# Substitutions in a minibinder against a JAB domain-containing protein

The target is a JAB domain-containing protein: MTTKAVFLLPDNRKFKLSDTVLKKMFSFAQDLNKSPESGGIMLGRILCWEDHIIVDQVSEPLSSDIQSRRRFIRKSVGHQEFFNRHWKLSQGRCFYLGEWHTHPEKQPVPSSVDLREWRKLICKSVQQQEQLFFVIVGTQELVVYMGDATIKEIIKLGSYQRNSIEIVN

The starting binder is: MPSLTWVFAAAYGILKRLARRGGGKAREVFEEFKKWVKENFDSLTVESIESFVREHLEPLARDSPLARRYYEMFLASARQ

Here is the predicted structure of the unmutated complex.
Amino acid sequence: MTTKAVFLLPDNRKFKLSDTVLKKMFSFAQDLNKSPESGGIMLGRILCWEDHIIVDQVSEPLSSDIQSRRRFIRKSVGHQEFFNRHWKLSQGRCFYLGEWHTHPEKQPVPSSVDLREWRKLICKSVQQQEQLFFVIVGTQELVVYMGDATIKEIIKLGSYQRNSIEIVN
Amino acid sequence: MPSLTWVFAAAYGILKRLARRGGGKAREVFEEFKKWVKENFDSLTVESIESFVREHLEPLARDSPLARRYYEMFLASARQ
């Protein structure tokens, strides 16, 4: 039995986290007391006719990033190279979709710092994307948010329970 | 200095949004952009993308406030 992580946008477009991305994100969940906060960028496709959005790839923490139990600071150089490589491999069909990071709680909630940083990203990216997406990965679920550059608002799209990940017999 | 992928994403996003809102000529520009990218991907540069956007949007911007707004957004993305 499988459950797909598909989230409905206010305009009825779909935002999907691929199974590979789900497994990758939860592999960084802070299951142990010493588990560091992790994160990266999200890359994917925007389908031509429906404008549905599929996250195909995420970057992972790099040695240049700063990580501790409750802090993740992503440094741009390595993550930009990750995006450049996938953009080239796809012949320009790969898009920057936003960022993901982990929280140590079971059901994550964005901090005021998270919200401030997300608003900065939305403003910085307005030429490229009208919306960006943000994922917080807790130990029992992840939660998806959408930032809209036009109205400068952040909307919770929903959550995905970790125990819903596909189990192959 | 903006990277190739950054300038490409801005051009793609701006032309697509204009095509959805700006009528037949704007849609033709976006279709031509996609065709041009497919045919020239390995030779794309920041300069070639900027030239494409200027050549196709600047004429539209003279007659359309919407096209003018999106052209100015693209020019802002080209600044460091």

All structures and binding outcomes here are computed rather than measured.

## Trp6Gln + Arg17Phe

In the binder's first helix, Trp6 rests against target Lys124 and Gln128, while Arg17 hydrogen-bonds to the backbone of target Val126 and Gln127 and touches Glu130. Should we expect Trp6Gln + Arg17Phe to keep, gain or lose binding?

It is likely to lose binding, so the start remains the parent sequence. No reliable pose emerges, though phenylalanine's inability to replace arginine's hydrogen bonds may matter.

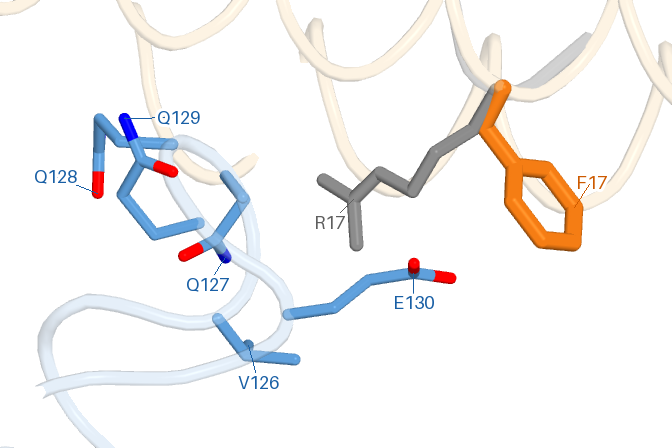
Arg17Phe, overlaid on the parent's pose near target Val126 to Glu130, with the old side chain gray, the new orange and target residues blue. Dashes in these pictures mark polar contacts in a single prediction; the text follows the consensus of the predictions, so the two can differ.

## Thr5Phe + Arg20Asn

Binder Thr5 hydrogen-bonds to target Gln80 and Asn84 and contacts Phe83 and Trp87; binder Arg20 forms a salt bridge with target Asp51. Does Thr5Phe + Arg20Asn help or hurt?

It hurts predicted binding badly and is dropped. The pose is uncertain, but a ring may crowd the target helix, and asparagine lacks the charge for a salt bridge.

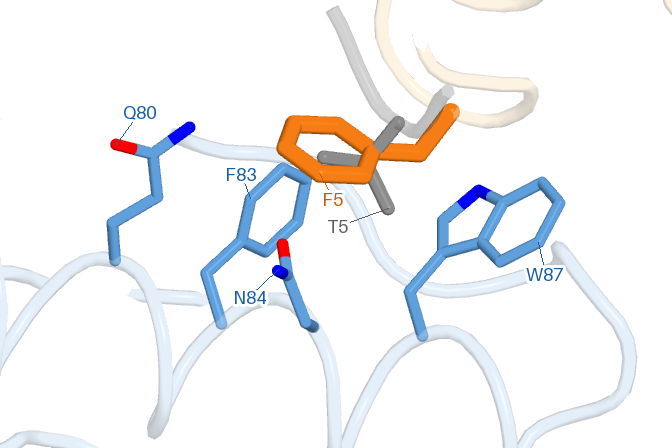
Thr5Phe beside target Gln80, Phe83, Asn84 and Trp87.

## Ala9Ser + Tyr12Ser

Midway along the first helix, binder Ala9 meets target Gln128, and Tyr12 meets target Phe95. Does Ala9Ser + Tyr12Ser gain or lose affinity?

It loses predicted affinity, and the parent sequence stands. Without a trustworthy pose, we can only suspect that serine covers Phe95 poorly.

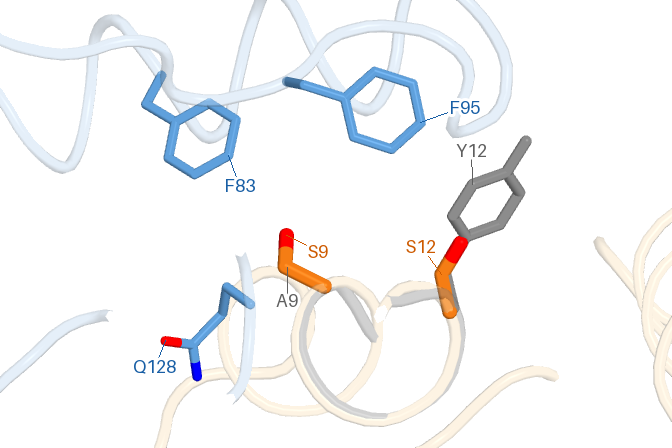
Ala9Ser + Tyr12Ser, overlaid on the parent's pose near target Phe83, Phe95 and Gln128.

## Leu4Val + Thr5Pro

Binder Leu4 leans on target Trp87, and Thr5 hydrogen-bonds to the same target helix. What is the binding consequence of Leu4Val + Thr5Pro?

Predicted binding is greatly enhanced, and this becomes the parent sequence. Val4 still touches Trp87. Pro5 gives up the hydrogen bonds but stays against target Phe83, Asn84 and Trp87, and the backbone of binder Trp6 gains a hydrogen bond to target Gln128. Proline often suits a helix's first turn and may steady this end, although neither substitution is tested alone.

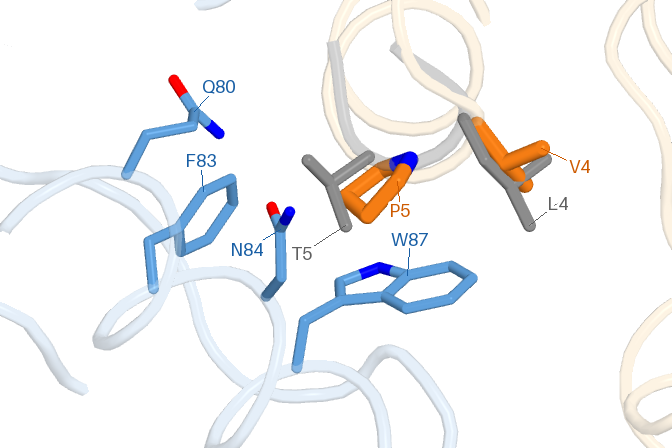
Leu4Val + Thr5Pro beside target Gln80, Phe83, Asn84 and Trp87.

## Phe8Leu + Arg21Lys + Leu44Ala

Binder Phe8 touches target Trp87 and Gly92, Arg21 pairs with target Glu130, and Leu44, in a binder loop, has no lasting contact. Would Phe8Leu + Arg21Lys + Leu44Ala strengthen the grip?

No, the modelled grip is far weaker, so none is kept. The binder sits differently, with Leu8 against target Ile151, Lys21 grazing target Trp49 and Ala44 still free. These contacts do not reveal which substitution causes the move.

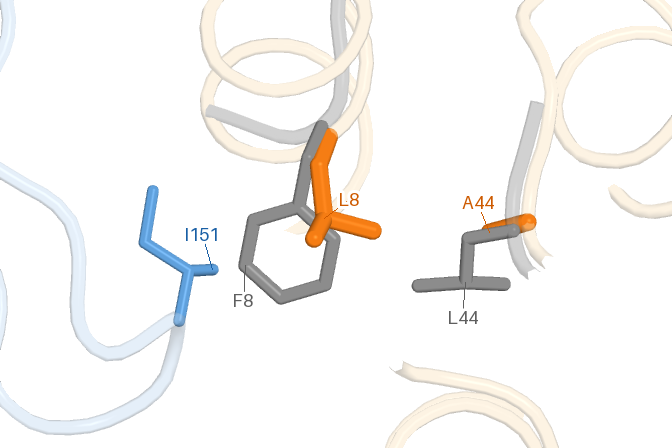
Phe8Leu + Leu44Ala with target Ile151, the parent overlaid on the variant's pose.

## Tyr12Val + Phe41Thr + Ser77Glu

Binder Tyr12 contacts target Phe95, and Phe41, in a binder loop, covers target Trp87, Lys88, Gln91 and Gly92. Ser77, in the binder's fourth helix, meets target Gln127. Is Tyr12Val + Phe41Thr + Ser77Glu expected to keep, gain or lose binding?

It is expected to lose a great deal and is discarded. No dependable pose is found; removing both aromatic rings plausibly costs packing.

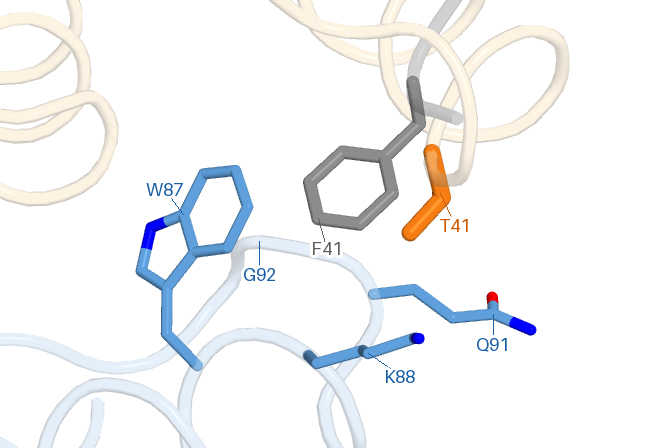
Phe41Thr beside target Trp87, Lys88, Gln91 and Gly92.

## Phe8Trp + Phe41Leu

Binder Phe8 and Phe41 both lie against target Trp87 and Gly92. Would you say Phe8Trp + Phe41Leu hurts or helps?

It hurts predicted binding, leaving the parent sequence unchanged. Trp8 extends its reach to target Arg93, Cys94 and Phe95, while Leu41 keeps only target Trp87 and Gln91. The wider contact at position 8 may be unhelpful itself, or outweighed by the loss at 41.

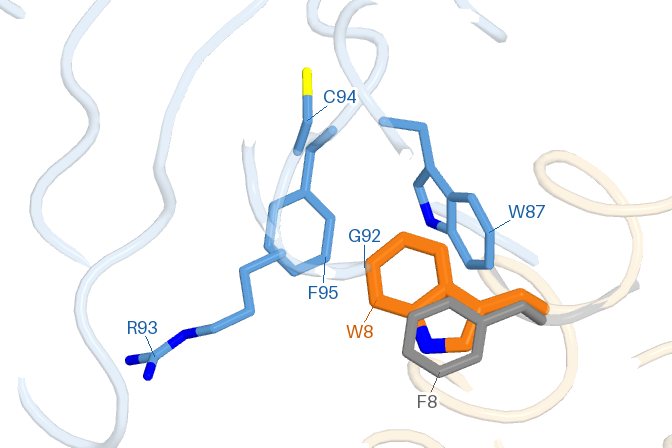
Phe8Trp beside target Trp87 and Gly92 to Phe95.

## Arg20Lys + Val37Lys

Binder Arg20 pairs with target Asp51, while Val37, in the binder's second helix, has no regular target partner. Does Arg20Lys + Val37Lys gain or lose affinity?

It gains predicted affinity, and both substitutions enter the parent sequence. Lys20 preserves the salt bridge. Lys37 hydrogen-bonds to the backbone of target Gln91, which may contribute despite the nearby positive charge of target Arg93.

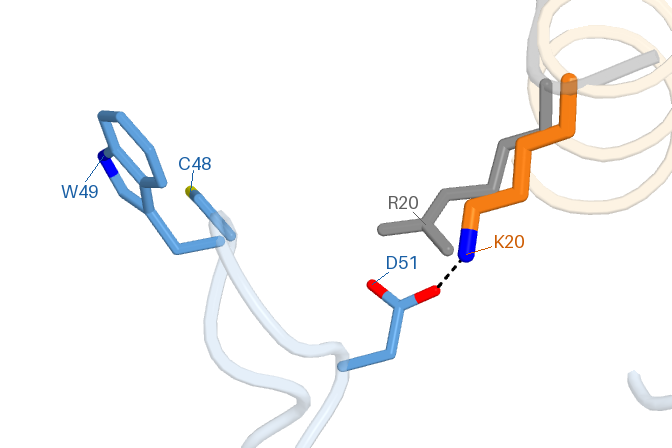
Arg20Lys beside target Cys48, Trp49 and Asp51.

## Trp6Asp + Phe8Ala + Ala9Asn

Binder Trp6 now lies against target Tyr96, Ser125 and Gln128, Phe8 against target Trp87, and Ala9 against target Gln128. What does Trp6Asp + Phe8Ala + Ala9Asn do to binding?

Computed binding is enhanced, and all three are carried forward. Asp6 hydrogen-bonds to target Gln80 and Gln128, and Ala8 still meets Trp87. Asn9 hydrogen-bonds to target Trp87 and the Cys94 backbone while touching Phe95 and Gln128.

Elsewhere, binder Ser3 gains a hydrogen bond to Gln80, and binder Ala10 leaves Gln128. Binder Lys37 shifts its bond to the backbone of target Gly92, away from Arg93. This polar network probably suits the surface better than the bulky rings do.

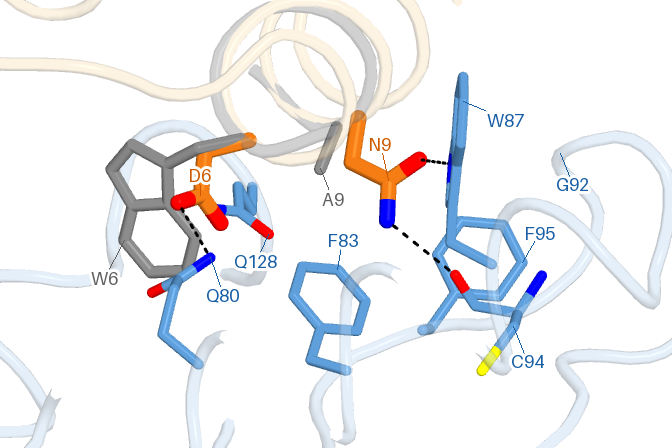
Trp6Asp + Ala9Asn among target Gln80, Trp87, Cys94, Phe95 and Gln128.

## Pro5Phe + Asp6Leu + Lys20Asn

Binder Pro5 sits on target Phe83, Asn84 and Trp87, Asp6 bonds to target Gln80 and Gln128, and Lys20 pairs with target Asp51. Would Pro5Phe + Asp6Leu + Lys20Asn tighten the grip?

No, the predicted grip weakens sharply, and the parent sequence stays. Phe5 still contacts the target helix and Leu6 meets Phe83, but the hydrogen bonds from binder positions 3 and 6 vanish, as does the salt bridge from 20. Nonpolar contact seems a poor exchange for them.

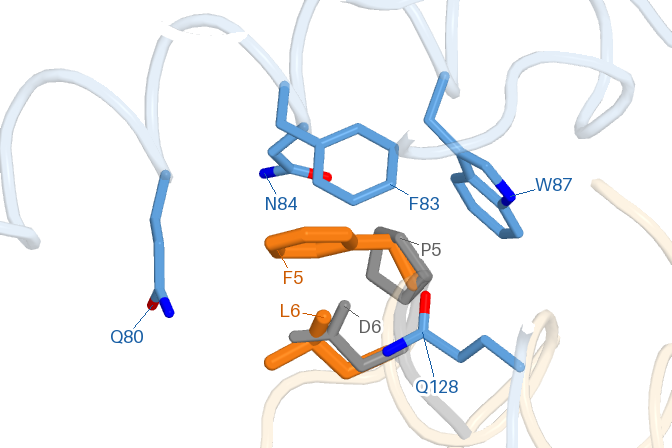
Pro5Phe + Asp6Leu beside target Gln80, Phe83, Asn84, Trp87 and Gln128.

## Ala10Gln + Ile14Gln + Phe41Thr

Binder Ala10 and Ile14 touch target Gln127, and Phe41 spans target Trp87, Lys88, Gln91 and Gly92. Should Ala10Gln + Ile14Gln + Phe41Thr keep, gain or lose binding?

A large loss is predicted, so it is set aside. Gln10 touches target Gln127 and Gln128, Gln14 hydrogen-bonds to Gln127, and Thr41 bonds to the Gln91 backbone. However, binder Asp6 loses its bond to Gln128, Arg17 its salt bridge with target Glu130, and binder Met73 its contact with Gln127. The new bonds apparently cannot repay those losses and the missing ring.

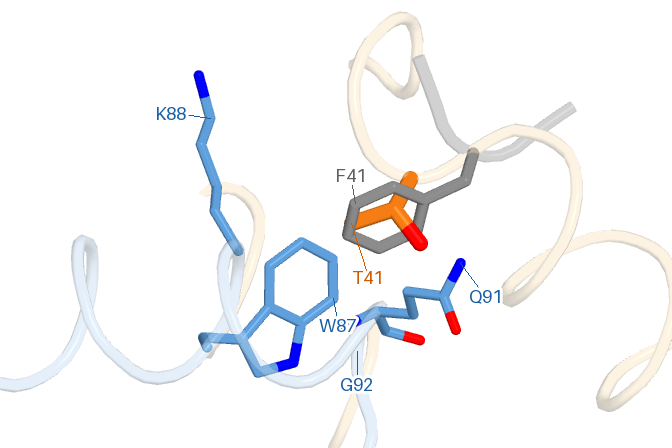
Phe41Thr with target Trp87, Lys88, Gln91 and Gly92.

## Val4Trp + Ala10Leu

Binder Val4 rests on target Trp87, and Ala10 on target Gln127. Does Val4Trp + Ala10Leu help or hurt?

It hurts modelled binding severely and is not retained. The pose changes, putting Trp4 against target Leu47 and Ile54 and leaving Leu10 without a consistent partner. The original arrangement may lack room for the larger side chains.

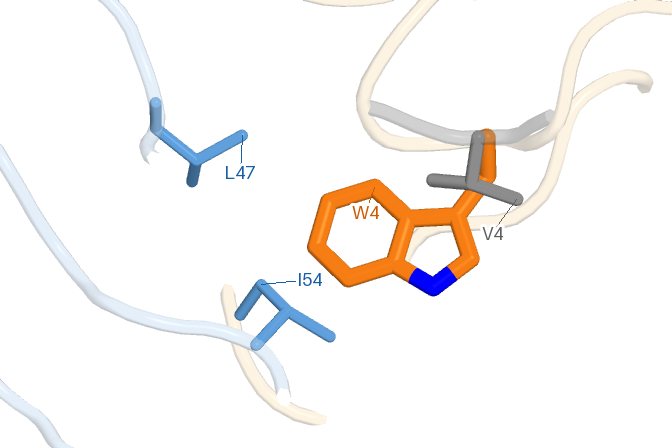
Val4Trp near target Leu47 and Ile54, the parent overlaid on the variant's pose.

## Tyr12Val + Arg17Leu

Binder Tyr12 lies on target Phe95, while Arg17 engages target Glu130 and the Val126 and Gln127 backbone. Does affinity rise or fall with Tyr12Val + Arg17Leu?

Predicted affinity falls, and the parent sequence holds. Val12 only brushes Phe95, and Leu17 scarcely reaches Glu130. Both seem too short, and leucine offers neither charge nor side-chain hydrogen bonds.

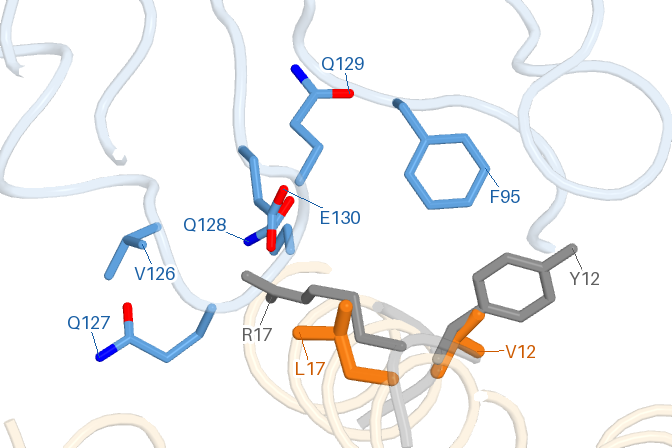
Tyr12Val + Arg17Leu beside target Phe95 and Val126 to Glu130.

## Pro5Val + Asp6Trp + Asn9Ile

Binder Pro5 nestles by target Phe83, while Asp6 and Asn9 between them hydrogen-bond to target Gln80, Gln128, Trp87 and Cys94. What follows for binding from Pro5Val + Asp6Trp + Asn9Ile?

Predicted binding is much reduced, and the variant is dropped. It has no convincing pose, but dismantling the polar network is a plausible cause.

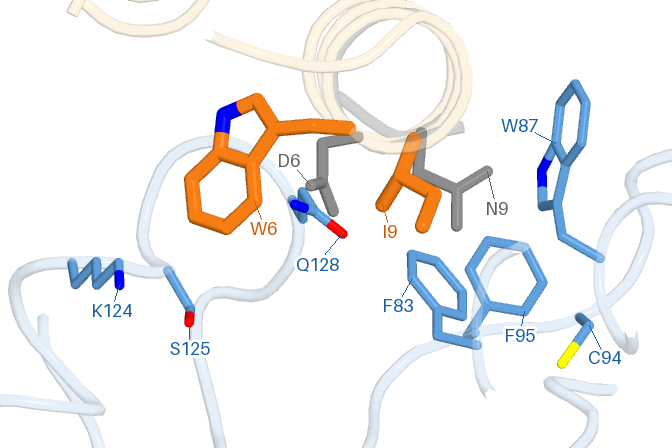
Asp6Trp + Asn9Ile, overlaid on the parent's pose near target Trp87, Cys94, Phe95 and Gln128.

## Asp6Gly + Asn9Gln

Binder Asp6 links target Gln80 and Gln128, and Asn9 links target Trp87 and Cys94. Would Asp6Gly + Asn9Gln strengthen the hold?

No, the computed hold weakens, so neither is kept. Gly6 just skims target Phe83. The longer Gln9 hydrogen-bonds instead to target Gln129 and the Tyr96 backbone, which apparently does not replace the original bonds.

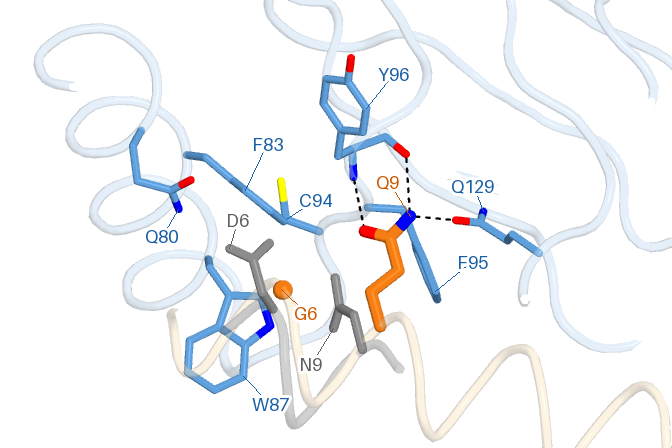
Asp6Gly + Asn9Gln among target Gln80, Phe83, Trp87, Tyr96 and Gln129.

## Ala10Lys + Lys20Glu + Phe41Ile

Binder Ala10 meets target Gln127, Lys20 pairs with target Asp51, and Phe41 covers the patch around target Trp87. Do you expect Ala10Lys + Lys20Glu + Phe41Ile to keep, gain or lose binding?

It is predicted to lose heavily, and the parent sequence remains. Lys10 touches target Gln128, Ile41 reaches only target Trp87 and Gln91, and Glu20 places a negative charge beside Asp51. Repulsion and thinner packing may both contribute.

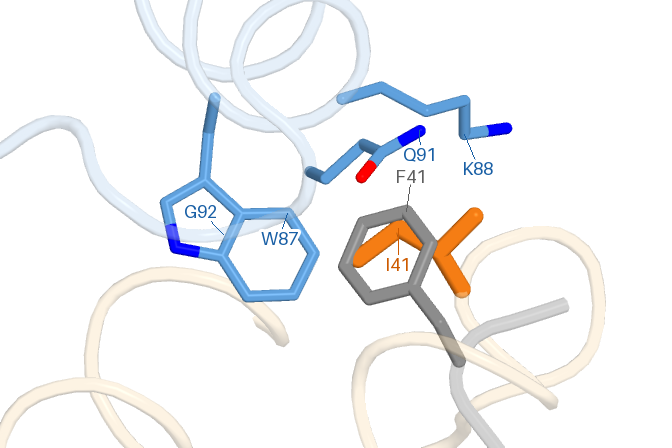
Phe41Ile beside target Trp87, Lys88, Gln91 and Gly92.

## Asp6Val + Arg17Ala

Binder Asp6 bonds to target Gln80 and Gln128, and Arg17 to target Val126, Gln127 and Glu130. Is Asp6Val + Arg17Ala a help or a hindrance?

It hinders predicted binding and is left behind. Val6 makes only glancing contact with target Phe83 and Gln128, Ala17 has no stable partner, and binder Ser3 releases Gln80. Lost polar interactions are the likely reason.

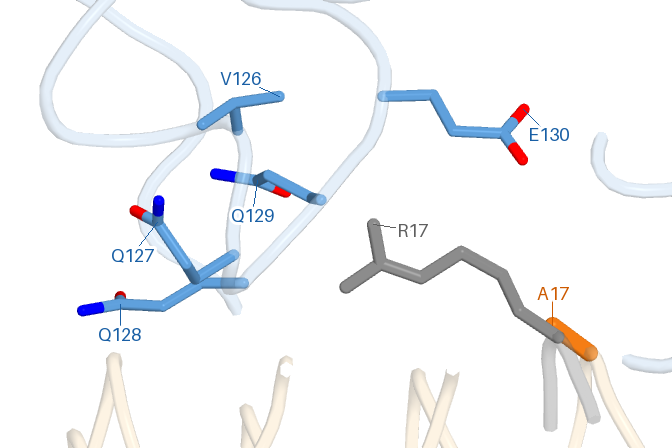
Arg17Ala beside target Val126 to Glu130.

## Ser3Gly + Arg17Tyr

Ser3, just before the binder's first helix, hydrogen-bonds to target Gln80, while Arg17 holds target Glu130 and the nearby backbone. Does Ser3Gly + Arg17Tyr gain or lose affinity?

It loses much predicted affinity and is not adopted. Gly3 lets go of the target, and Tyr17 lies against target Gln129. Binder Tyr70 gains a hydrogen bond to Gln129, but binder Asp6 loses its bond to target Gln128. Tyrosine probably cannot reproduce arginine's combination of charge and backbone bonding.

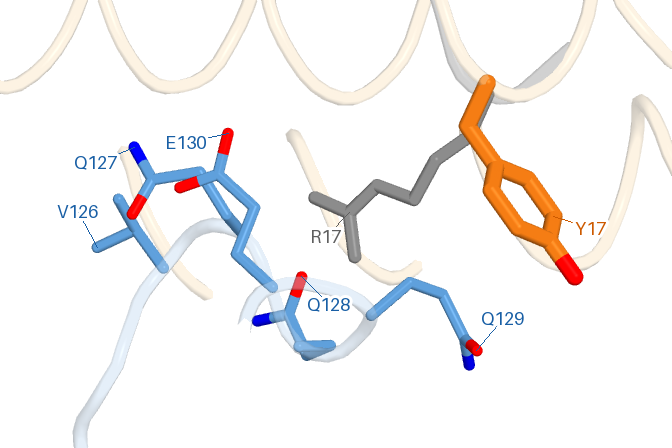
Arg17Tyr beside target Val126 to Glu130.

## What the target wants from a binder

The best design, predicted to bind far better than the start, carries Leu4Val + Thr5Pro + Trp6Asp + Phe8Ala + Ala9Asn + Arg20Lys + Val37Lys: MPSVPDVANAAYGILKRLAKRGGGKAREVFEEFKKWKKENFDSLTVESIESFVREHLEPLARDSPLARRYYEMFLASARQ

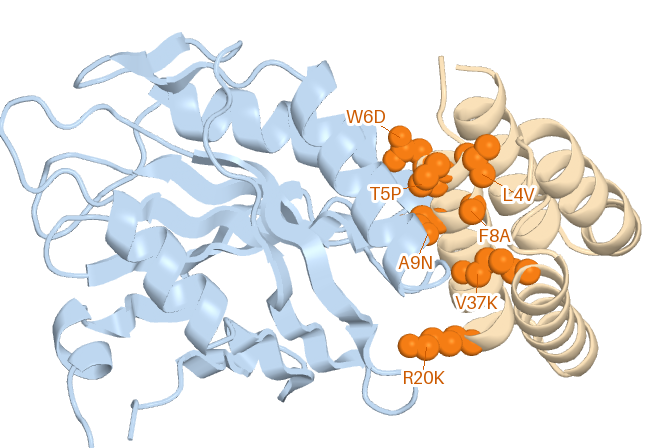
The final complex, with the target pale blue, the binder pale orange and side chains that differ from the start as orange spheres.

Because substitutions always come in groups, preferences at single positions are inferences. The binder's first helix carries most of the interface. There, the predictions favor compact Val4, Pro5 and Ala8 around target Trp87, with short polar Ser3, Asp6 and Asn9 bonding to target Gln80, Gln128, Trp87 and the Cys94 backbone.

They also favor aromatic binder residues, Tyr12 on target Phe95 and Phe41 by target Trp87, and positive ones: Lys16 and Lys20 facing target Asp51, Arg17 joining target Glu130 and the Val126 and Gln127 backbone, and Lys37 reaching target Gly92. Binder Ala10, Ile14, Met73 and Ser77 pack around target Gln127.

The predictions argue against bulky side chains at binder positions 4, 5 and 10, nonpolar ones at 6, losing the rings at 12 and 41, and removing the positive charge at 17 or 20.